# Side-chain edits in a nanobody against a VOC domain-containing protein

The nanobody covers a surface of a VOC domain-containing protein made of β-strands and their adjoining loops. The strands present a hydrophobic patch of valine, isoleucine and phenylalanine side chains, while tyrosines, charged residues and exposed backbone groups offer further contacts. Every structure and every effect on binding described here is predicted by computation, not measured.

Target sequence: MSPTIRSLVIPVSDLDAAKAVYTALLGAPHTDESYYVGYNVDGFEVALNPGDETAGPVAFADVEDLDATRETLLAAGATERTAPRHVAPETRICVLADADGNPFGLRGRQTSALPGASGGAVSGG

Starting nanobody: QLQLVESGGGLVQAGGSMRLSCAASRNEDFNWMGWHRQAPGKQRELVAKIGNKYIDYADSVKGRFTISRDNTKNTVYLQMNSLKVEDTAVYYCAAAILYGSTLYWGQGTQVTVSS

Predicted starting complex, target first:
Amino acid sequence: MSPTIRSLVIPVSDLDAAKAVYTALLGAPHTDESYYVGYNVDGFEVALNPGDETAGPVAFADVEDLDATRETLLAAGATERTAPRHVAPETRICVLADADGNPFGLRGRQTSALPGASGGAVSGG
Amino acid sequence: QLQLVESGGGLVQAGGSMRLSCAASRNEDFNWMGWHRQAPGKQRELVAKIGNKYIDYADSVKGRFTISRDNTKNTVYLQMNSLKVEDTAVYYCAAAILYGSTLYWGQGTQVTVSS
């Protein structure tokens, strides 16, 4: 297993104000939408989401098997903050925390068998 | 599969009012919801957006349109007052889930404003 930490998601209450700060730090965003601002820093994504700013930044590891990795980490002492859920048709995430309550995320392709899925994905971006 | 379903479109006289609704098929805690529209021959444009601590509107609809949502963040509304012929478009509901990078879209509902 070779998970790679590929992104940091920063929930912010004022996306425009946060964009001004992070653009000054990181240069122009590669994605600049009313619901999401993303910066590519040598293949690492810094992402601003409008959301619950009290949740704090969450680093996400890309994993091949979300469910198996999640189970391994829970057995090792992590706790669950966000159960696995789709954020796009073929992408799921979950958020766990360590013993000190520090959050971290897993992002992966759904590993369930391909039961009857017809591929009717909805996209708008 | 998550679906967004719009309702409330139709035909209305200029100066009239109409309310659009959009409901998600699953109970998600959306961090962003909004309405876009696409007039014939035009690009899709954002009309209004709502998140936990902000609401914003396109300049062309400020003062006439009001976006709101219910406490569960599963249903978003667009109240459209003082409608003009140029508001004629297909209106699309959209929503984002925290930690995602794309929008979920509804199928759209036609709004036609006649003079």

Residues are numbered sequentially along each chain, not by an antibody scheme. Each mutant is made from, and compared with, the best design so far, called the current lead.

## Mutant 1: T102M

T102M lengthens a binder CDR3 residue that only grazes target Y35, V87 and A88. The mutant is expected to be a weaker binder. It cannot be placed reliably on the target, so no contacts explain the loss, although methionine may be an awkward fit here.

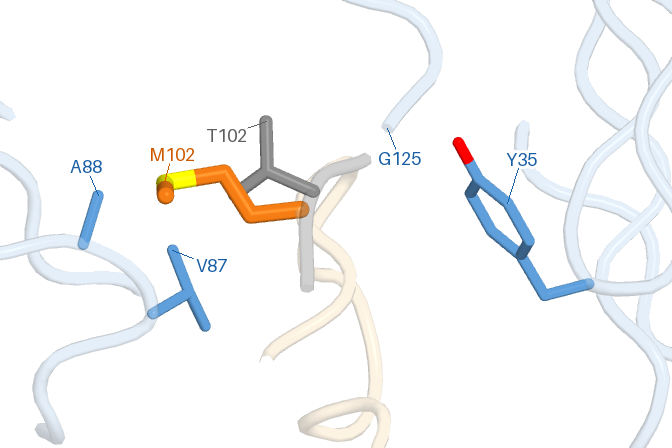
T102M near target Y35, V87 and A88, with the old side chain in gray, the new in orange and target residues in blue. In every panel, a dashed line is a polar contact in that particular model; the text counts only contacts that most of the models share.

## Mutant 2: Y104L

Y104L replaces a CDR3 tyrosine that rests against target V87 and A88 and hydrogen-bonds to the A88 backbone. A weaker binder is expected. No dependable pose emerges, and since leucine lacks both the ring and the hydroxyl, this edit cannot separate their contributions.

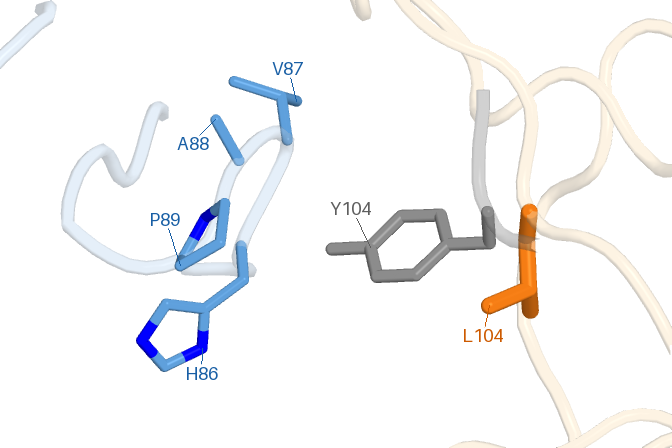
Y104L beside target H86, V87, A88 and P89.

## Mutant 3: L103M

Binder L103, in CDR3, lies against target Y35. With L103M, the nanobody is expected to bind more weakly. Its placement is uncertain, but branched leucine plausibly meets the tyrosine ring more snugly than flexible methionine can.

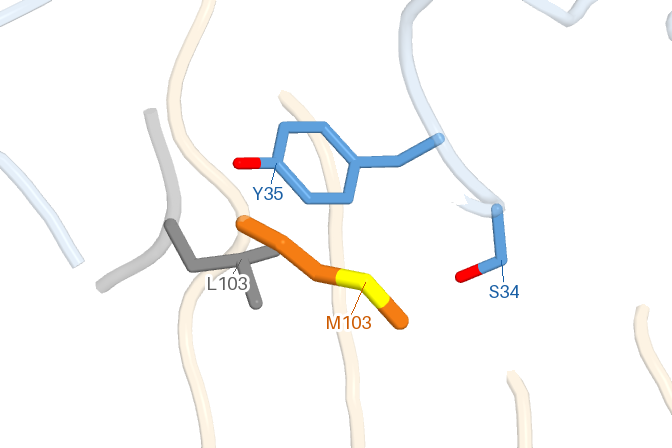
L103M with target S34 and Y35.

## Mutant 4: Y54F

Y54F removes the hydroxyl from a CDR2 tyrosine that contacts target P50. This mutant is also expected to be a weaker binder. It has no well-defined pose, so a preference for the hydroxyl among the nearby polar loops remains conjecture.

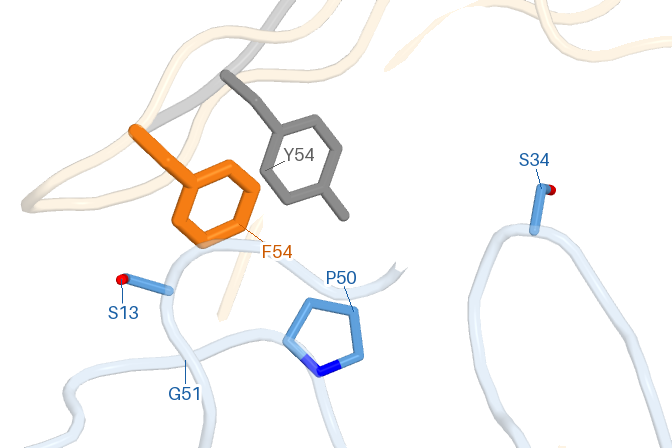
Y54F among target S13, S34, P50 and G51.

## Mutant 5: N52T

N52T changes a CDR2 asparagine that makes only marginal contact with target D52. Predicted binding is about the same, and the starting design remains the current lead. Threonine brushes target G51 and D52, while binder Y54 loses its contact with target P50. Exchanging these small polar side chains apparently matters little.

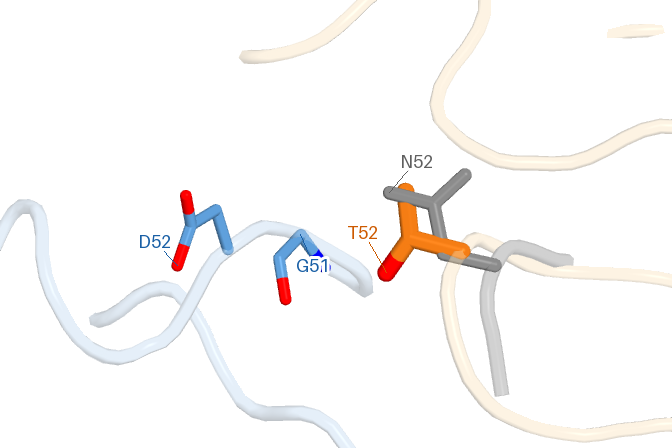
N52T next to target G51 and D52.

## Mutant 6: Y104F

Y104F removes the hydroxyl from the CDR3 tyrosine that covers target V87 and A88 and bonds to the A88 backbone. The mutant is expected to be a stronger binder and becomes the current lead. Phenylalanine stays against V87 without the hydrogen bond. Read alongside Y104L, this suggests that the ring is the useful part, and that the hydroxyl may not repay the cost of shedding its water.

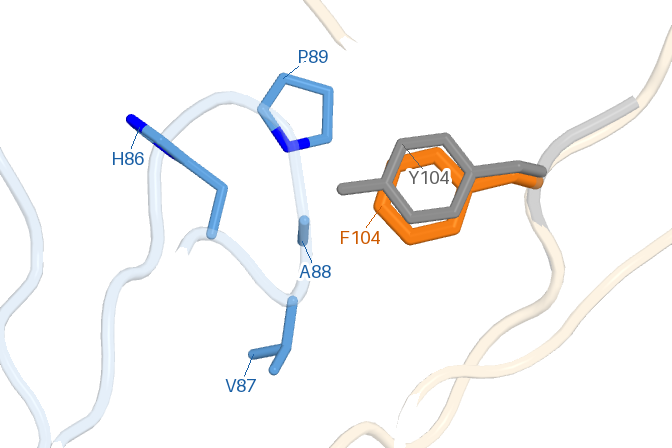
Y104F alongside target H86, V87, A88 and P89.

## Mutant 7: L103P

L103P substitutes proline for the CDR3 leucine that leans on target Y35. The expected result is a weaker binder. Proline still meets Y35, as binder W105 now does, and binder H36 gains a hydrogen bond to target S34. However, binder W32 loses its packing and backbone bond with S34, and binder N31 its packing with target P50. Proline's constrained backbone may reshape CDR3 at the expense of CDR1.

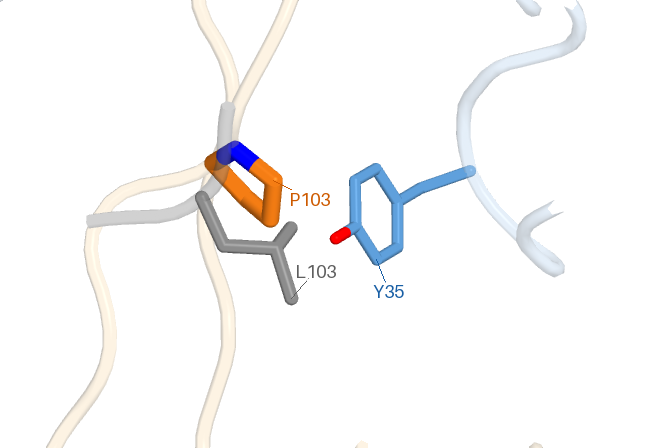
L103P with target Y35.

## Mutant 8: W32K

W32K replaces a CDR1 tryptophan that lies across target S34 and Y35 and hydrogen-bonds to the S34 backbone. This is expected to be a much weaker binder. No trustworthy arrangement of the complex results. A slender, charged lysine probably cannot reproduce the broad surface that the indole ring offers this loop.

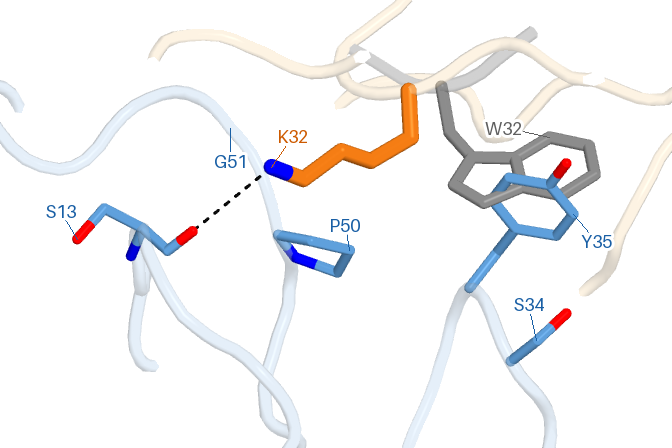
W32K amid target S13, S34, Y35, P50 and G51.

## Mutant 9: N31D

N31D puts a negative charge on a CDR1 residue that, in the current lead, touches target P50 and hydrogen-bonds to its backbone. Binding is expected to weaken. Aspartate forms a salt bridge with target R85, and the nanobody shifts. Binder D29 and Y54 gain contacts with target R85 and S13, respectively, but binder W32 lets go of target S34 and binder F104 of target V87. Aspartate's side chain cannot donate a hydrogen bond to a backbone carbonyl, and the new charge pair seems insufficient compensation.

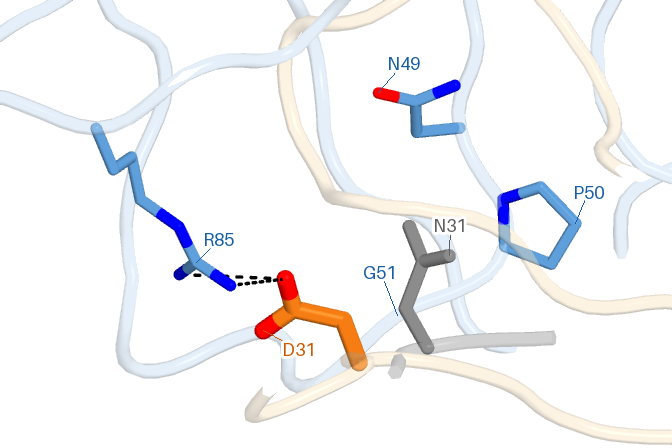
N31D with target N49, P50, G51 and R85.

## Mutant 10: N52G

N52G deletes a CDR2 side chain that hydrogen-bonds to target D52 in the current lead. A stronger binder is expected, and the edit is carried forward with Y104F. Glycine only skims target S13, P50 and G51, and packing is lost between binder W32 and target S34 and between binder Y54 and target P50. The contacts do not explain the gain. Glycine may allow a loop conformation less accessible to asparagine or threonine.

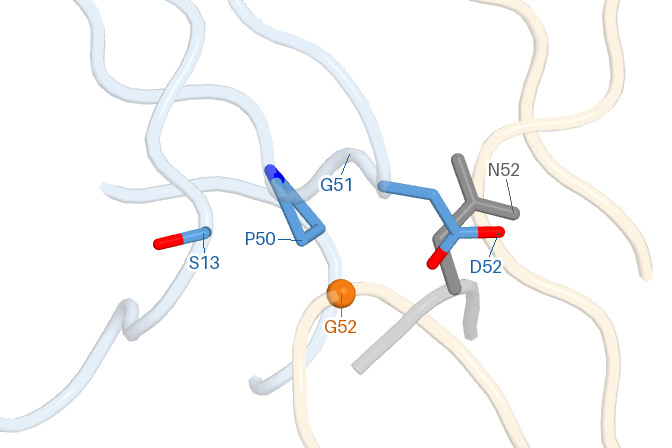
N52G near target S13, P50, G51 and D52, with the old binder laid onto the new pose.

## Mutant 11: Y99F

Y99F alters the CDR3 tyrosine that sits on target V9, V58, F60, I93 and V95 and bonds through its backbone to target N49. The mutant is expected to be a far weaker binder. Its position on the target is unresolved. Phenylalanine could in principle make the same contacts, so the hydroxyl appears to have a role that they do not reveal.

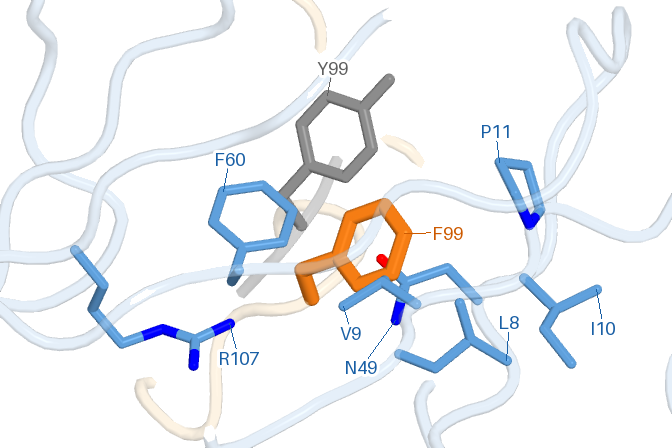
Y99F laid onto the earlier design's pose, near target V9, P11, N49, F60 and R107.

## Mutant 12: I97Y

Binder I97, in CDR3, nestles against target R85 and V87. I97Y is expected to make the nanobody a much weaker binder. The complex cannot be modelled with confidence, but the long, rigid tyrosine may be too large for a space that suits isoleucine.

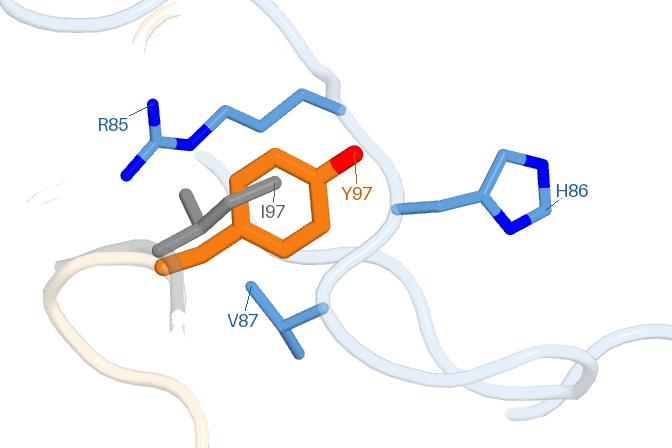
I97Y beside target R85, H86 and V87.

## Mutant 13: T102E

T102E introduces an acid where the CDR3 threonine lightly contacts target Y35, V87 and A88. The mutant is expected to bind about as well as the current lead and is not retained. Glutamate settles against A88. Binder W32 regains packing with target S34 as binder K49 loses it, and binder Y54 meets target S13. These changes seem to balance, and they suggest that length alone does not account for the methionine result.

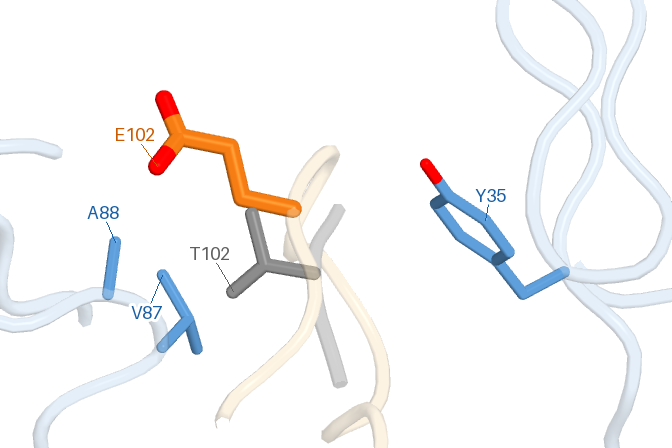
T102E with target Y35, V87 and A88.

## Mutant 14: F104V

F104V shrinks the CDR3 residue that now spans target V87 and A88. The prediction is a weaker binder. Valine keeps no consistent contact with the target, and binder W32 loses a hydrogen bond to target S34. As with leucine, hydrophobicity seems inadequate without the reach and flat face of a ring.

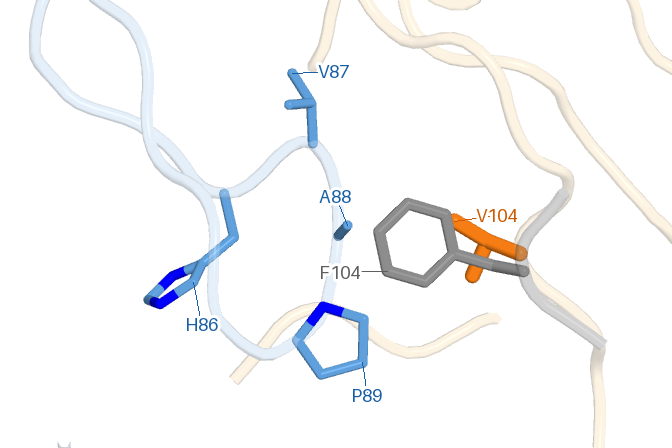
F104V near target H86, V87, A88 and P89.

## Mutant 15: G51A

G51A adds a methyl group to binder G51, a CDR2 residue that scarcely reaches target P50. The mutant is expected to be a stronger binder and takes over as the current lead. Alanine fits against P50 and binder Y54 gains contact with target S13, although binder N31 and K49 lose packing with target P50 and S34, respectively. The methyl probably fills a small gap beside the proline ring.

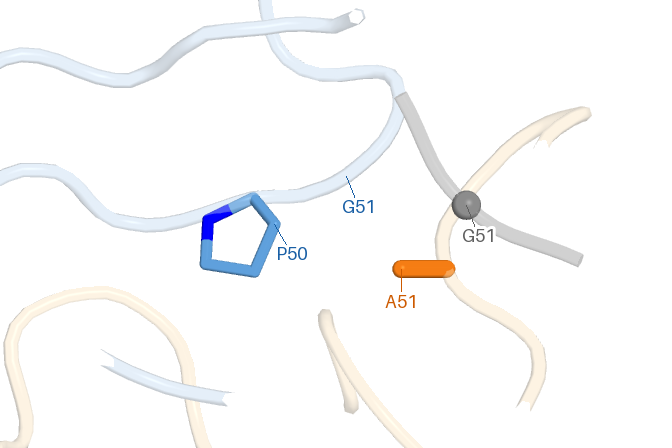
The binder edit G51A beside target P50 and G51.

## Mutant 16: T102P

T102P places proline at the CDR3 position on the fringe of target Y35, V87 and A88. A far weaker binder is expected, and no reliable binding geometry is found. Because threonine contributes so little contact, the likelier cause is that proline distorts the loop or removes a backbone NH that supports it.

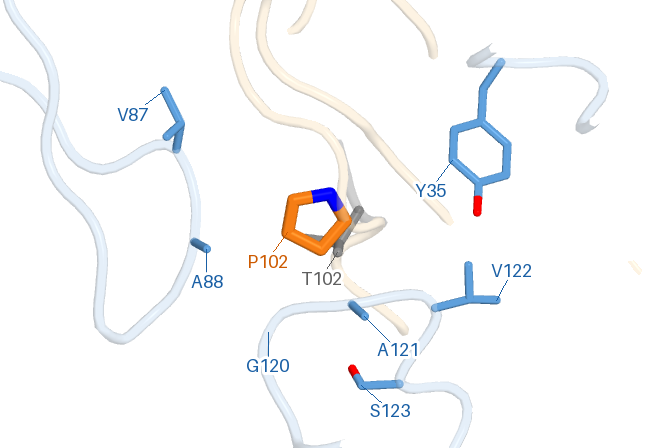
T102P with target Y35, V87, A88 and the segment from G120 to S123.

## Mutant 17: Y99F

Y99F is now made with G51A present, where binder Y99 still covers target V9, V58, F60, I93 and V95 and bonds through its backbone to target N49. Again the mutant is expected to be a much weaker binder. In a shifted pose, phenylalanine touches target V9, F60, I93 and R107 but loses V58, V95 and the N49 bond. Binder A96 gains contact with target Y35, whereas binder N31 and W32 lose hydrogen bonds to target P50 and S34, respectively, and binder L98 leaves target P11. The hydroxyl may help seat the ring, and with it the wider interface.

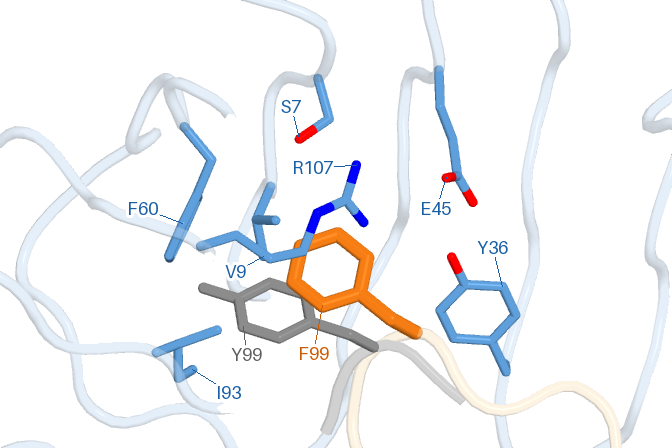
Y99F near target V9, Y36, F60, I93 and R107, with the old binder laid onto the new pose.

## The best design and what the target favors

The best design carries G51A/N52G/Y104F. It is expected to be a far stronger binder than the starting nanobody, and its interface is predicted with confidence.

Final nanobody: QLQLVESGGGLVQAGGSMRLSCAASRNEDFNWMGWHRQAPGKQRELVAKIAGKYIDYADSVKGRFTISRDNTKNTVYLQMNSLKVEDTAVYYCAAAILYGSTLFWGQGTQVTVSS

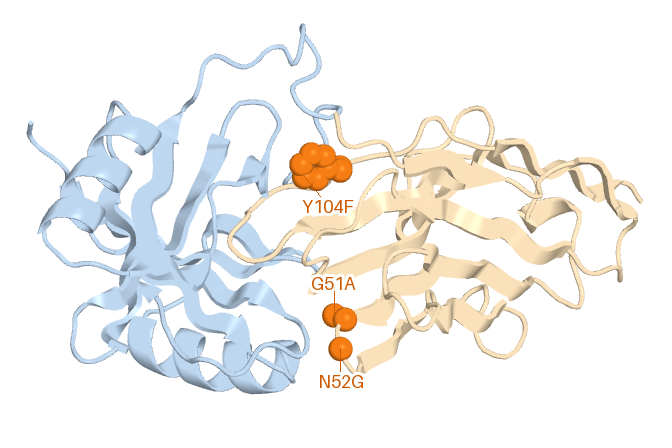
The final complex, with the target in pale blue, the binder in pale orange and the side chains that differ from the start as orange spheres.

The predictions favor an interface built around CDR3. Binder position 99 calls for tyrosine, hydroxyl included, on the target's hydrophobic strands, with the backbone of binder Y99 and G100 bonding to target N49. Target V87 is best served by a compact isoleucine at binder position 97 and a phenylalanine at 104, and target Y35 by a leucine at 103. Binder L98 and S101 add packing, and binder D29 and K73 form salt bridges with target R85 and D52, respectively, though no edit tests these.

In CDR1, the predictions favor tryptophan at 32 against target S34 and Y35, and a neutral hydrogen-bond donor at 31 for the target P50 backbone. In CDR2, they favor alanine at 51, glycine at 52 and tyrosine at 54. Binder position 102 accepts threonine or glutamate. The edits to avoid, as modelled, are proline or methionine at 102 or 103, a bulky ring at 97, an aliphatic residue at 104, aspartate at 31, lysine at 32, and removal of the hydroxyl at 54 or, especially, at 99.